Q: A lone tyrosine stands out among the mostly charged and polar residues of this helical site on a cyanobacterial ferredoxin, the target for a 93-residue minibinder.

The target sequence is: MSEVSRLQETVNNLALQKIQRHIFLCADQTKPKCCSHEAGVESWNYLKRRLSELKLDQPNSDPSCLVFRTKANCLRVCCSGPILLIYPEGVWYQKATPEVIERIIQEHLLNNCLVEEYLFLHRCLPNSELQTDQVP

The binder starts as: QSLAALLRERADGEEGRRIFREALREIEALARESEDEEERREAERLLRIGRSIPPEFAGPAIFLRGLAARLRRGGSRFMRRFERRMRRALRRS

Predicted starting complex, target first:
């Protein structure tokens, strides 16, 4: 089986083409500048567990809810952490403790409402102008 | 006063925990009674969310605030039925 075939199988198994949101959380940092290492690990473990419990991180029968998550060593915001970023909305949250993460899940992910108390930047990235020579 | 405002305002403390338990009971009742598949799916989804809410961090209050946000978005038939039932239940208590 070729390496290309394994990549395509991985894409399909993870449903990468159907991701609705991608969360980046600054955690497990080599240098814990935005928050303590312990706080980052705690928040990451909470996010991972809750998305799994709610089946938001799984390819499932409701792909309109699929949320991907990535632990980032650094998001370059070196204060008021843990820092949590969500695309495609371009929403940046400060002080993303487990409690704040649960609010983000309940209000933002599940009900499309910003958690304005912890929001410090909302910047939707501009559309790509890349030429798409897609479609065989 | 709208149910959304009431849930937000009374979400904390022991009162909030009582309202949380009542909300779950009413969602359970709607899941059992509904003849519509979409309504049953919505109810079951909310039950999964509510039953998994951790008790720490005032989890019940966070769930109720999420319900309030959902009510403000306006409504599926399920949410309108839930609102009517919940108003009756809270009036009796």
């Amino acid at each position: 089986m070729s390496e290309v075939s394994r990549l395509q199988e991985t894409v399909n198994n993870l449903a990468l083409q159907k991701i609705q949101r991608h969360i980046f959380l600054c955690a497990d940092q080599t240098k814990p500048k935005c928050c303590s290492h312990e706080a980052g690990v705690e928040s990451w473990n909470y996010l991972k567990r809750r998305l799994s419990e709610l089946k938001l991180d799984q390819p499932n029968s409701d792909p309109s809810c699929l949320v991907f998550r990535t632990k980032a060593n650094c998001l370059r915001v070196c204060c008021s952490g843990p820092i949590l970023l969500i695309y495609p909305e371009g929403v940046w949250y400060q002080k993303a403790t487990p409690e704040v993460i649960e609010r983000i899940i309940q209000e933002h992910l599940l009900n499309n409402c910003l958690v304005e108390e912890y929001l410090f930047l909302h910047r939707c990235l501009p559309n790509s102008e890349l030429q798409t020579d897609q479609v065989p | 006063q709208s149910l959304a405002a009431l849930l937000r305002e009374r979400a904390d403390g022991e009162e909030g925990r009582r309202i949380f338990r009542e909300a779950l009971r009413e969602i359970e009742a709607l899941a059992r009674e509904s003849e519509d598949e979409e309504e049953r799916r919505e109810a079951e989804r909310l039950l999964r969310i509510g039953r998994s809410i951790p008790p720490e961090f005032a989890g019940p209050a966070i769930f109720l605030r999420g319900l309030a946000a959902r009510l403000r978005r306006g409504g599926s038939r399920f949410m309108r039925r839930f609102e009517r039932r919940m108003r009756r239940a809270l009036r009796r208590s």

Where do they meet?

A: The binder's third and fourth helices and the loop between them cover the site, with the loop over that tyrosine, Y46. All structures and binding outcomes here are computational estimates, with no measurement behind them. Each variant is compared with the parent sequence, the best design so far.

Q: What does I49R do in the binder's third helix?

A: It is expected to hurt. I49 rests against target L54 and L110, while the arginine variant has no reliable placement. A charge probably suits these greasy leucines poorly.

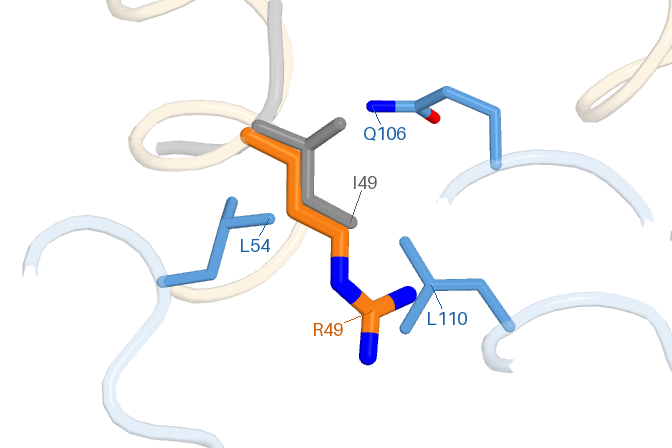
I49R near target L54, Q106 and L110, with the old side chain gray, the new one orange and target residues blue. Each close-up shows one of several predicted models, with close polar atoms joined by dashes; the text follows the consensus of the predictions, so the two can differ.

Q: And R70T, in the fourth helix?

A: This variant underperforms in silico. Binder R70 hydrogen-bonds to target N111, and with threonine the binding arrangement becomes uncertain. The shorter side chain may not reach.

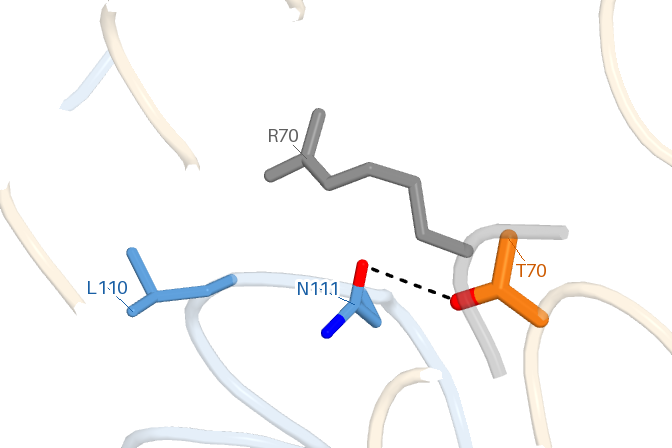
R70T beside target L110 and N111.

Q: How does G66Y fare, a turn earlier?

A: It is expected to reduce affinity. The backbone of binder G66 hydrogen-bonds to target N111, a close approach that may leave no room for a ring. No dependable complex emerges with tyrosine.

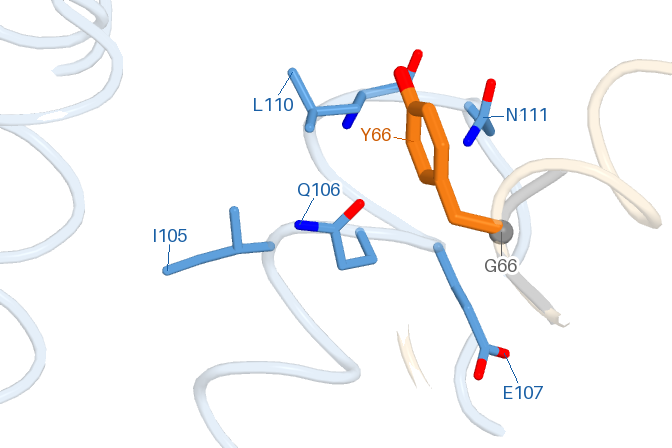
G66Y laid onto the parent's pose, with target I105, Q106, E107, L110 and N111.

Q: What about P54M in the binder's loop?

A: The modelled interface deteriorates. P54 lies against target Y46, whereas the methionine variant finds no convincing fit. Proline restricts the backbone and sits well on aromatic rings, and methionine may sacrifice that shape.

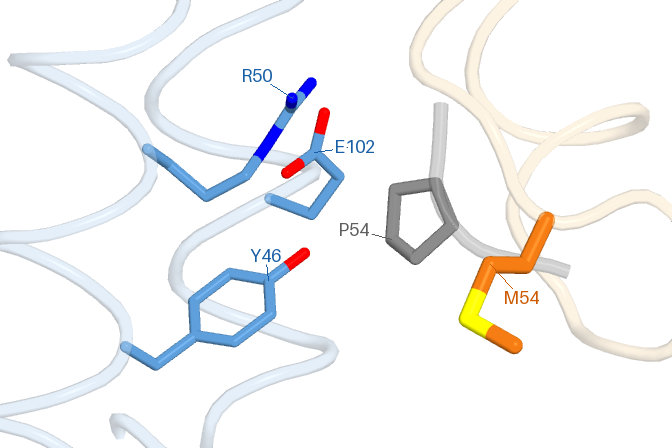
P54M overlaid on the parent's pose, near target Y46, R50 and E102.

Q: And a polar residue there, P54Q?

A: A weaker binder is expected. The proline's contact with target Y46 gives way to an uncertain placement. Flexible replacements lose out whether greasy or polar, which suggests the ring matters.

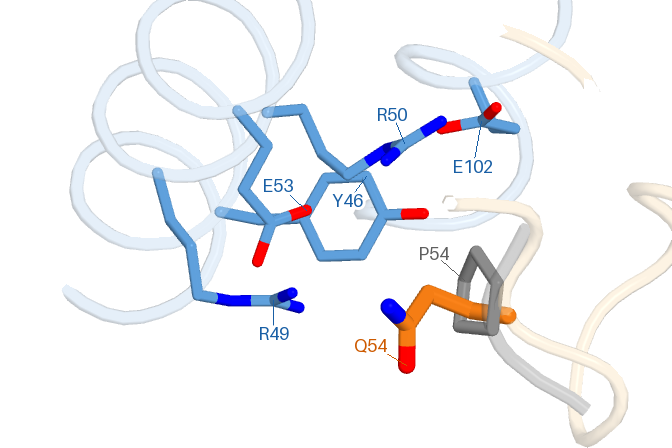
P54Q among target Y46, R49, R50, E53 and E102.

Q: What happens with I62R in the fourth helix?

A: Affinity is expected to fall. Binder I62 nestles against target E102, R103 and Q106, probably using their carbon stems. Arginine could pair with E102 but might repel R103, and its variant cannot be positioned with confidence.

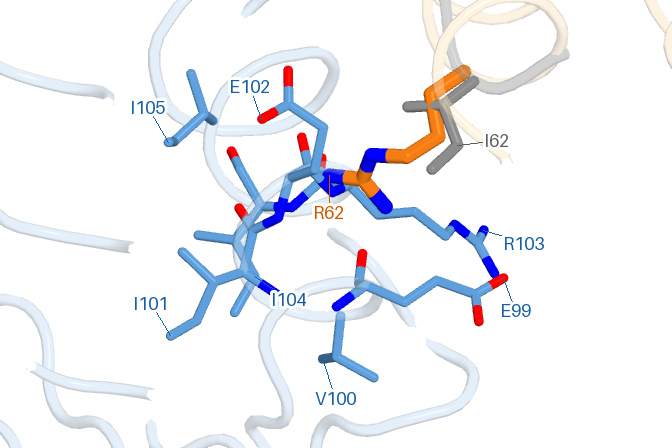
I62R superimposed on the parent's pose, with target residues E99 through I105.

Q: How does R70L compare?

A: It underperforms in silico. Leucine's side chain cannot reproduce the arginine's hydrogen bond to target N111, and the docking is doubtful. Like threonine, it may lack the reach for this spot.

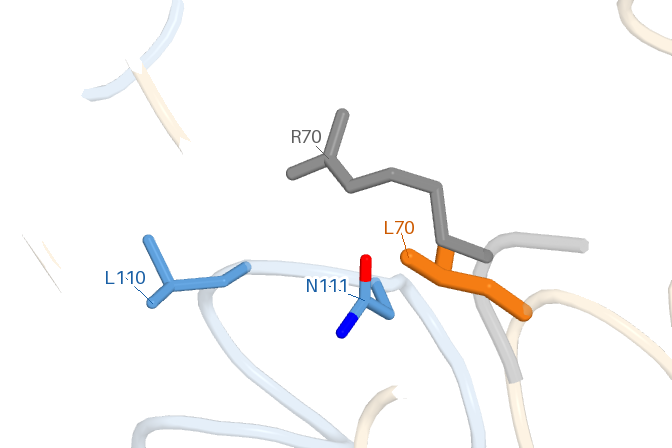
R70L next to target L110 and N111.

Q: What comes of F57R in the loop?

A: The substitution is expected to hurt. Binder F57 covers target Y46, P98 and E99, while arginine yields no trustworthy arrangement. Even with a glutamate nearby, the tyrosine and proline seem to prefer a nonpolar partner.

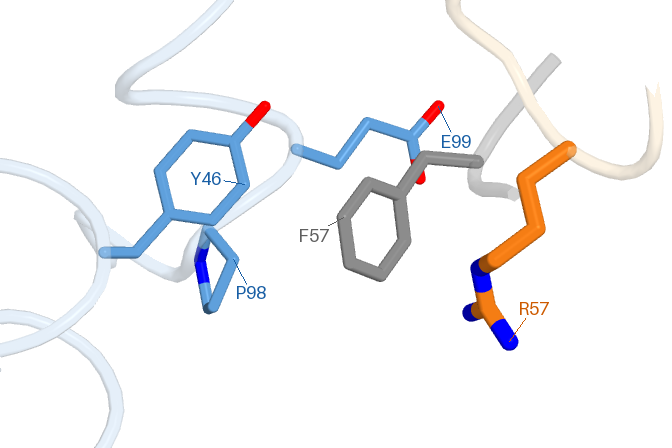
F57R laid onto the parent's pose, facing target Y46, P98 and E99.

Q: What about S52A, in the third helix?

A: It is expected to be a weaker binder. S52 hydrogen-bonds to target R50 through both backbone and side chain. Alanine removes the hydroxyl, which may explain why the placement becomes unreliable.

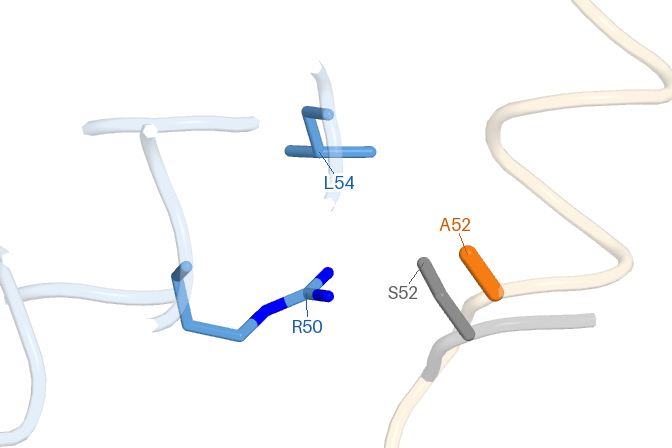
S52A near target R50 and L54.

Q: And S52D, offering that arginine a negative charge?

A: The modelled interface gets worse, and no clear binding mode replaces the serine's hydrogen bonds to target R50. The geometry may need a small hydroxyl, and target E53 could repel aspartate.

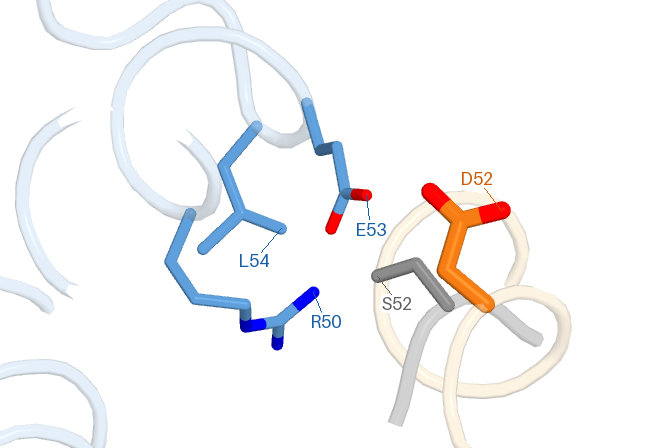
S52D overlaid on the parent's pose, with target R50, E53 and L54.

Q: How does P54E do?

A: It is expected to reduce affinity. Glutamate might have paired with target R50, but the variant has no secure position. As with methionine and glutamine, losing the rigid ring against Y46 is a plausible cause.

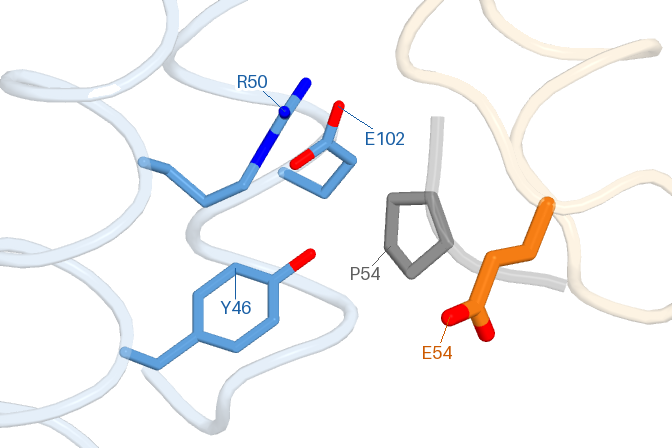
P54E beside target Y46, R50 and E102.

Q: What does a larger hydrophobic residue do, in I49W?

A: It underperforms in silico. Isoleucine fits against target L54 and L110, whereas tryptophan leaves the complex ill-defined. Together with I49R, this suggests that size matters here alongside greasiness.

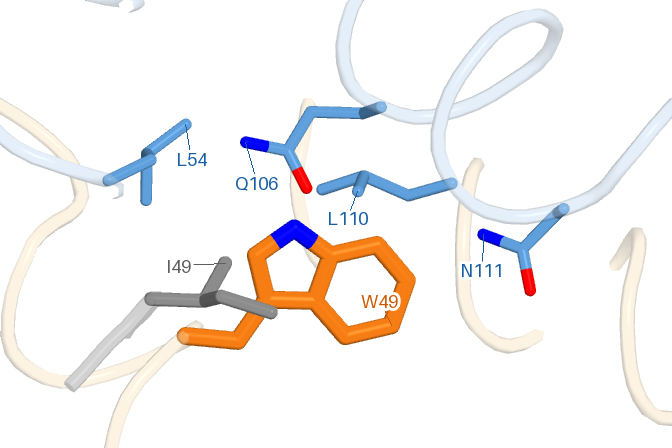
I49W among target L54, Q106, L110 and N111.

Q: What about A58D in the loop?

A: It is expected to enhance affinity greatly, and it becomes the parent sequence. Binder A58 has no consistent target contact, and D58 only grazes target E99, a like charge. Elsewhere, binder F57 gains contact with target E102, and binder R65 with target E107. The aspartate's own contact cannot explain the gain, though it may steady the loop leading into the fourth helix.

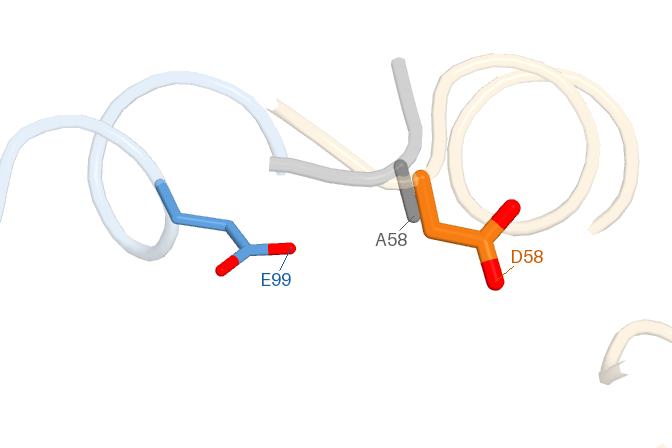
A58D near target E99.

Q: With D58 in place, what does G66A do?

A: The modelled interface deteriorates sharply. Alanine touches target Q106 in place of glycine's backbone hydrogen bond to N111. Binder I49 picks up target Q106 and binder R73 picks up C113, but binder I62 loses Q106, and binder R65 moves away from target E107 and the like-charged R103. Even a methyl group appears to shift this helix.

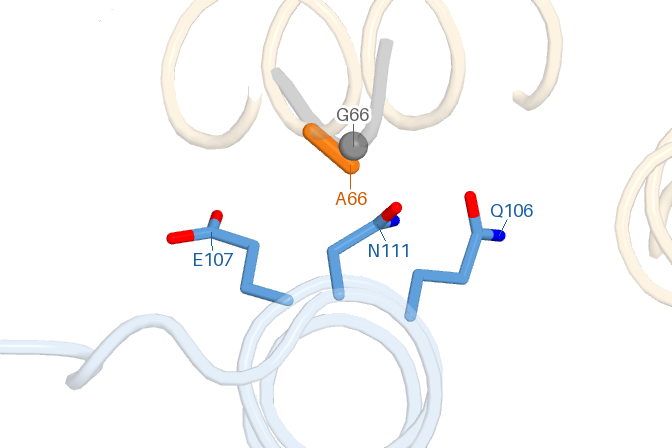
G66A with target Q106, E107 and N111.

Q: And I62R on this parent sequence?

A: A much weaker binder is expected. The isoleucine's packing against target E102, R103 and Q106 again gives way to an unreliable placement, so D58 does not compensate.

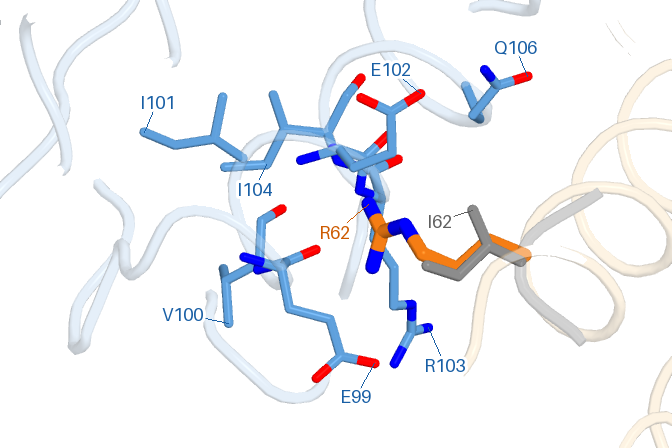
I62R superimposed on the parent's pose, with target residues E99 through I104 and Q106.

Q: How does F57V fare?

A: It outperforms the parent sequence in silico and is kept. Valine touches the same target residues as phenylalanine: Y46, P98, E99 and E102. Binder P54 now reaches target R49, binder E56 meets Y46, and the backbone of binder D58 hydrogen-bonds to E99, although binder R70 loses its hydrogen bond to N111. A smaller side chain that, unlike arginine, stays nonpolar may let the loop settle closer.

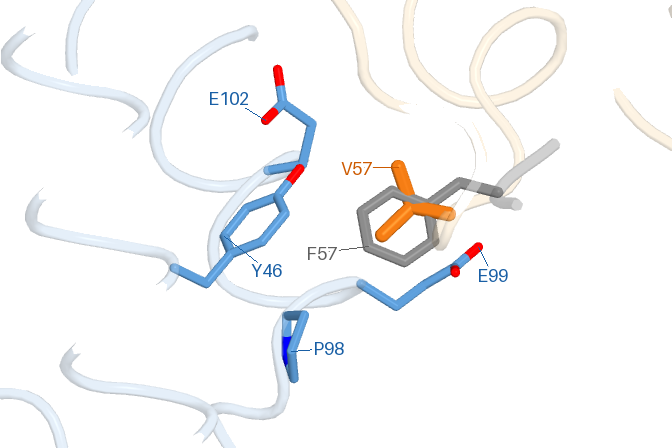
F57V against target Y46, P98, E99 and E102.

Q: Which design is best overall?

A: The one carrying A58D and F57V. It has a confidently modelled interface and is expected to be a far stronger binder than the starting design.

Its sequence is: QSLAALLRERADGEEGRRIFREALREIEALARESEDEEERREAERLLRIGRSIPPEVDGPAIFLRGLAARLRRGGSRFMRRFERRMRRALRRS

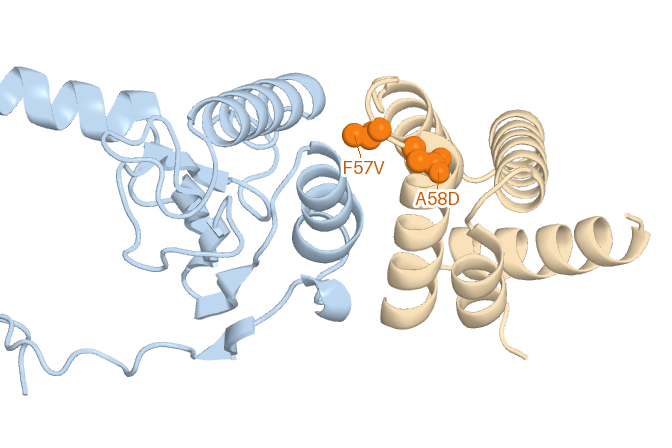
The whole final complex, with the target pale blue, the binder pale orange and side chains that differ from the start as orange spheres.

Q: What does this target want from a binder?

A: The predictions favor a compact loop over target Y46, with proline at binder position 54 and a small nonpolar residue, valine, at 57. Binder E56 adds a salt bridge to target R49. Aspartate is favored at 58, perhaps for its effect on loop shape.

In the binder's third helix, they favor isoleucine at 49 against target L110, and serine at 52 to hydrogen-bond with target R50. In the fourth, they favor isoleucine at 62 against target E102, R103 and Q106, and glycine at 66 for a close approach to N111. Arginine is preferred at 70, though its hydrogen bond appears dispensable, since it simply rests against N111 in the best design.

They disfavor arginine at binder positions 49, 57 and 62, extra bulk at 49 or 66, flexible replacements for P54, alanine or aspartate at 52, and threonine or leucine at 70. Although this site is rich in charges, a close fit appears to count for more than placing an opposite charge beside them.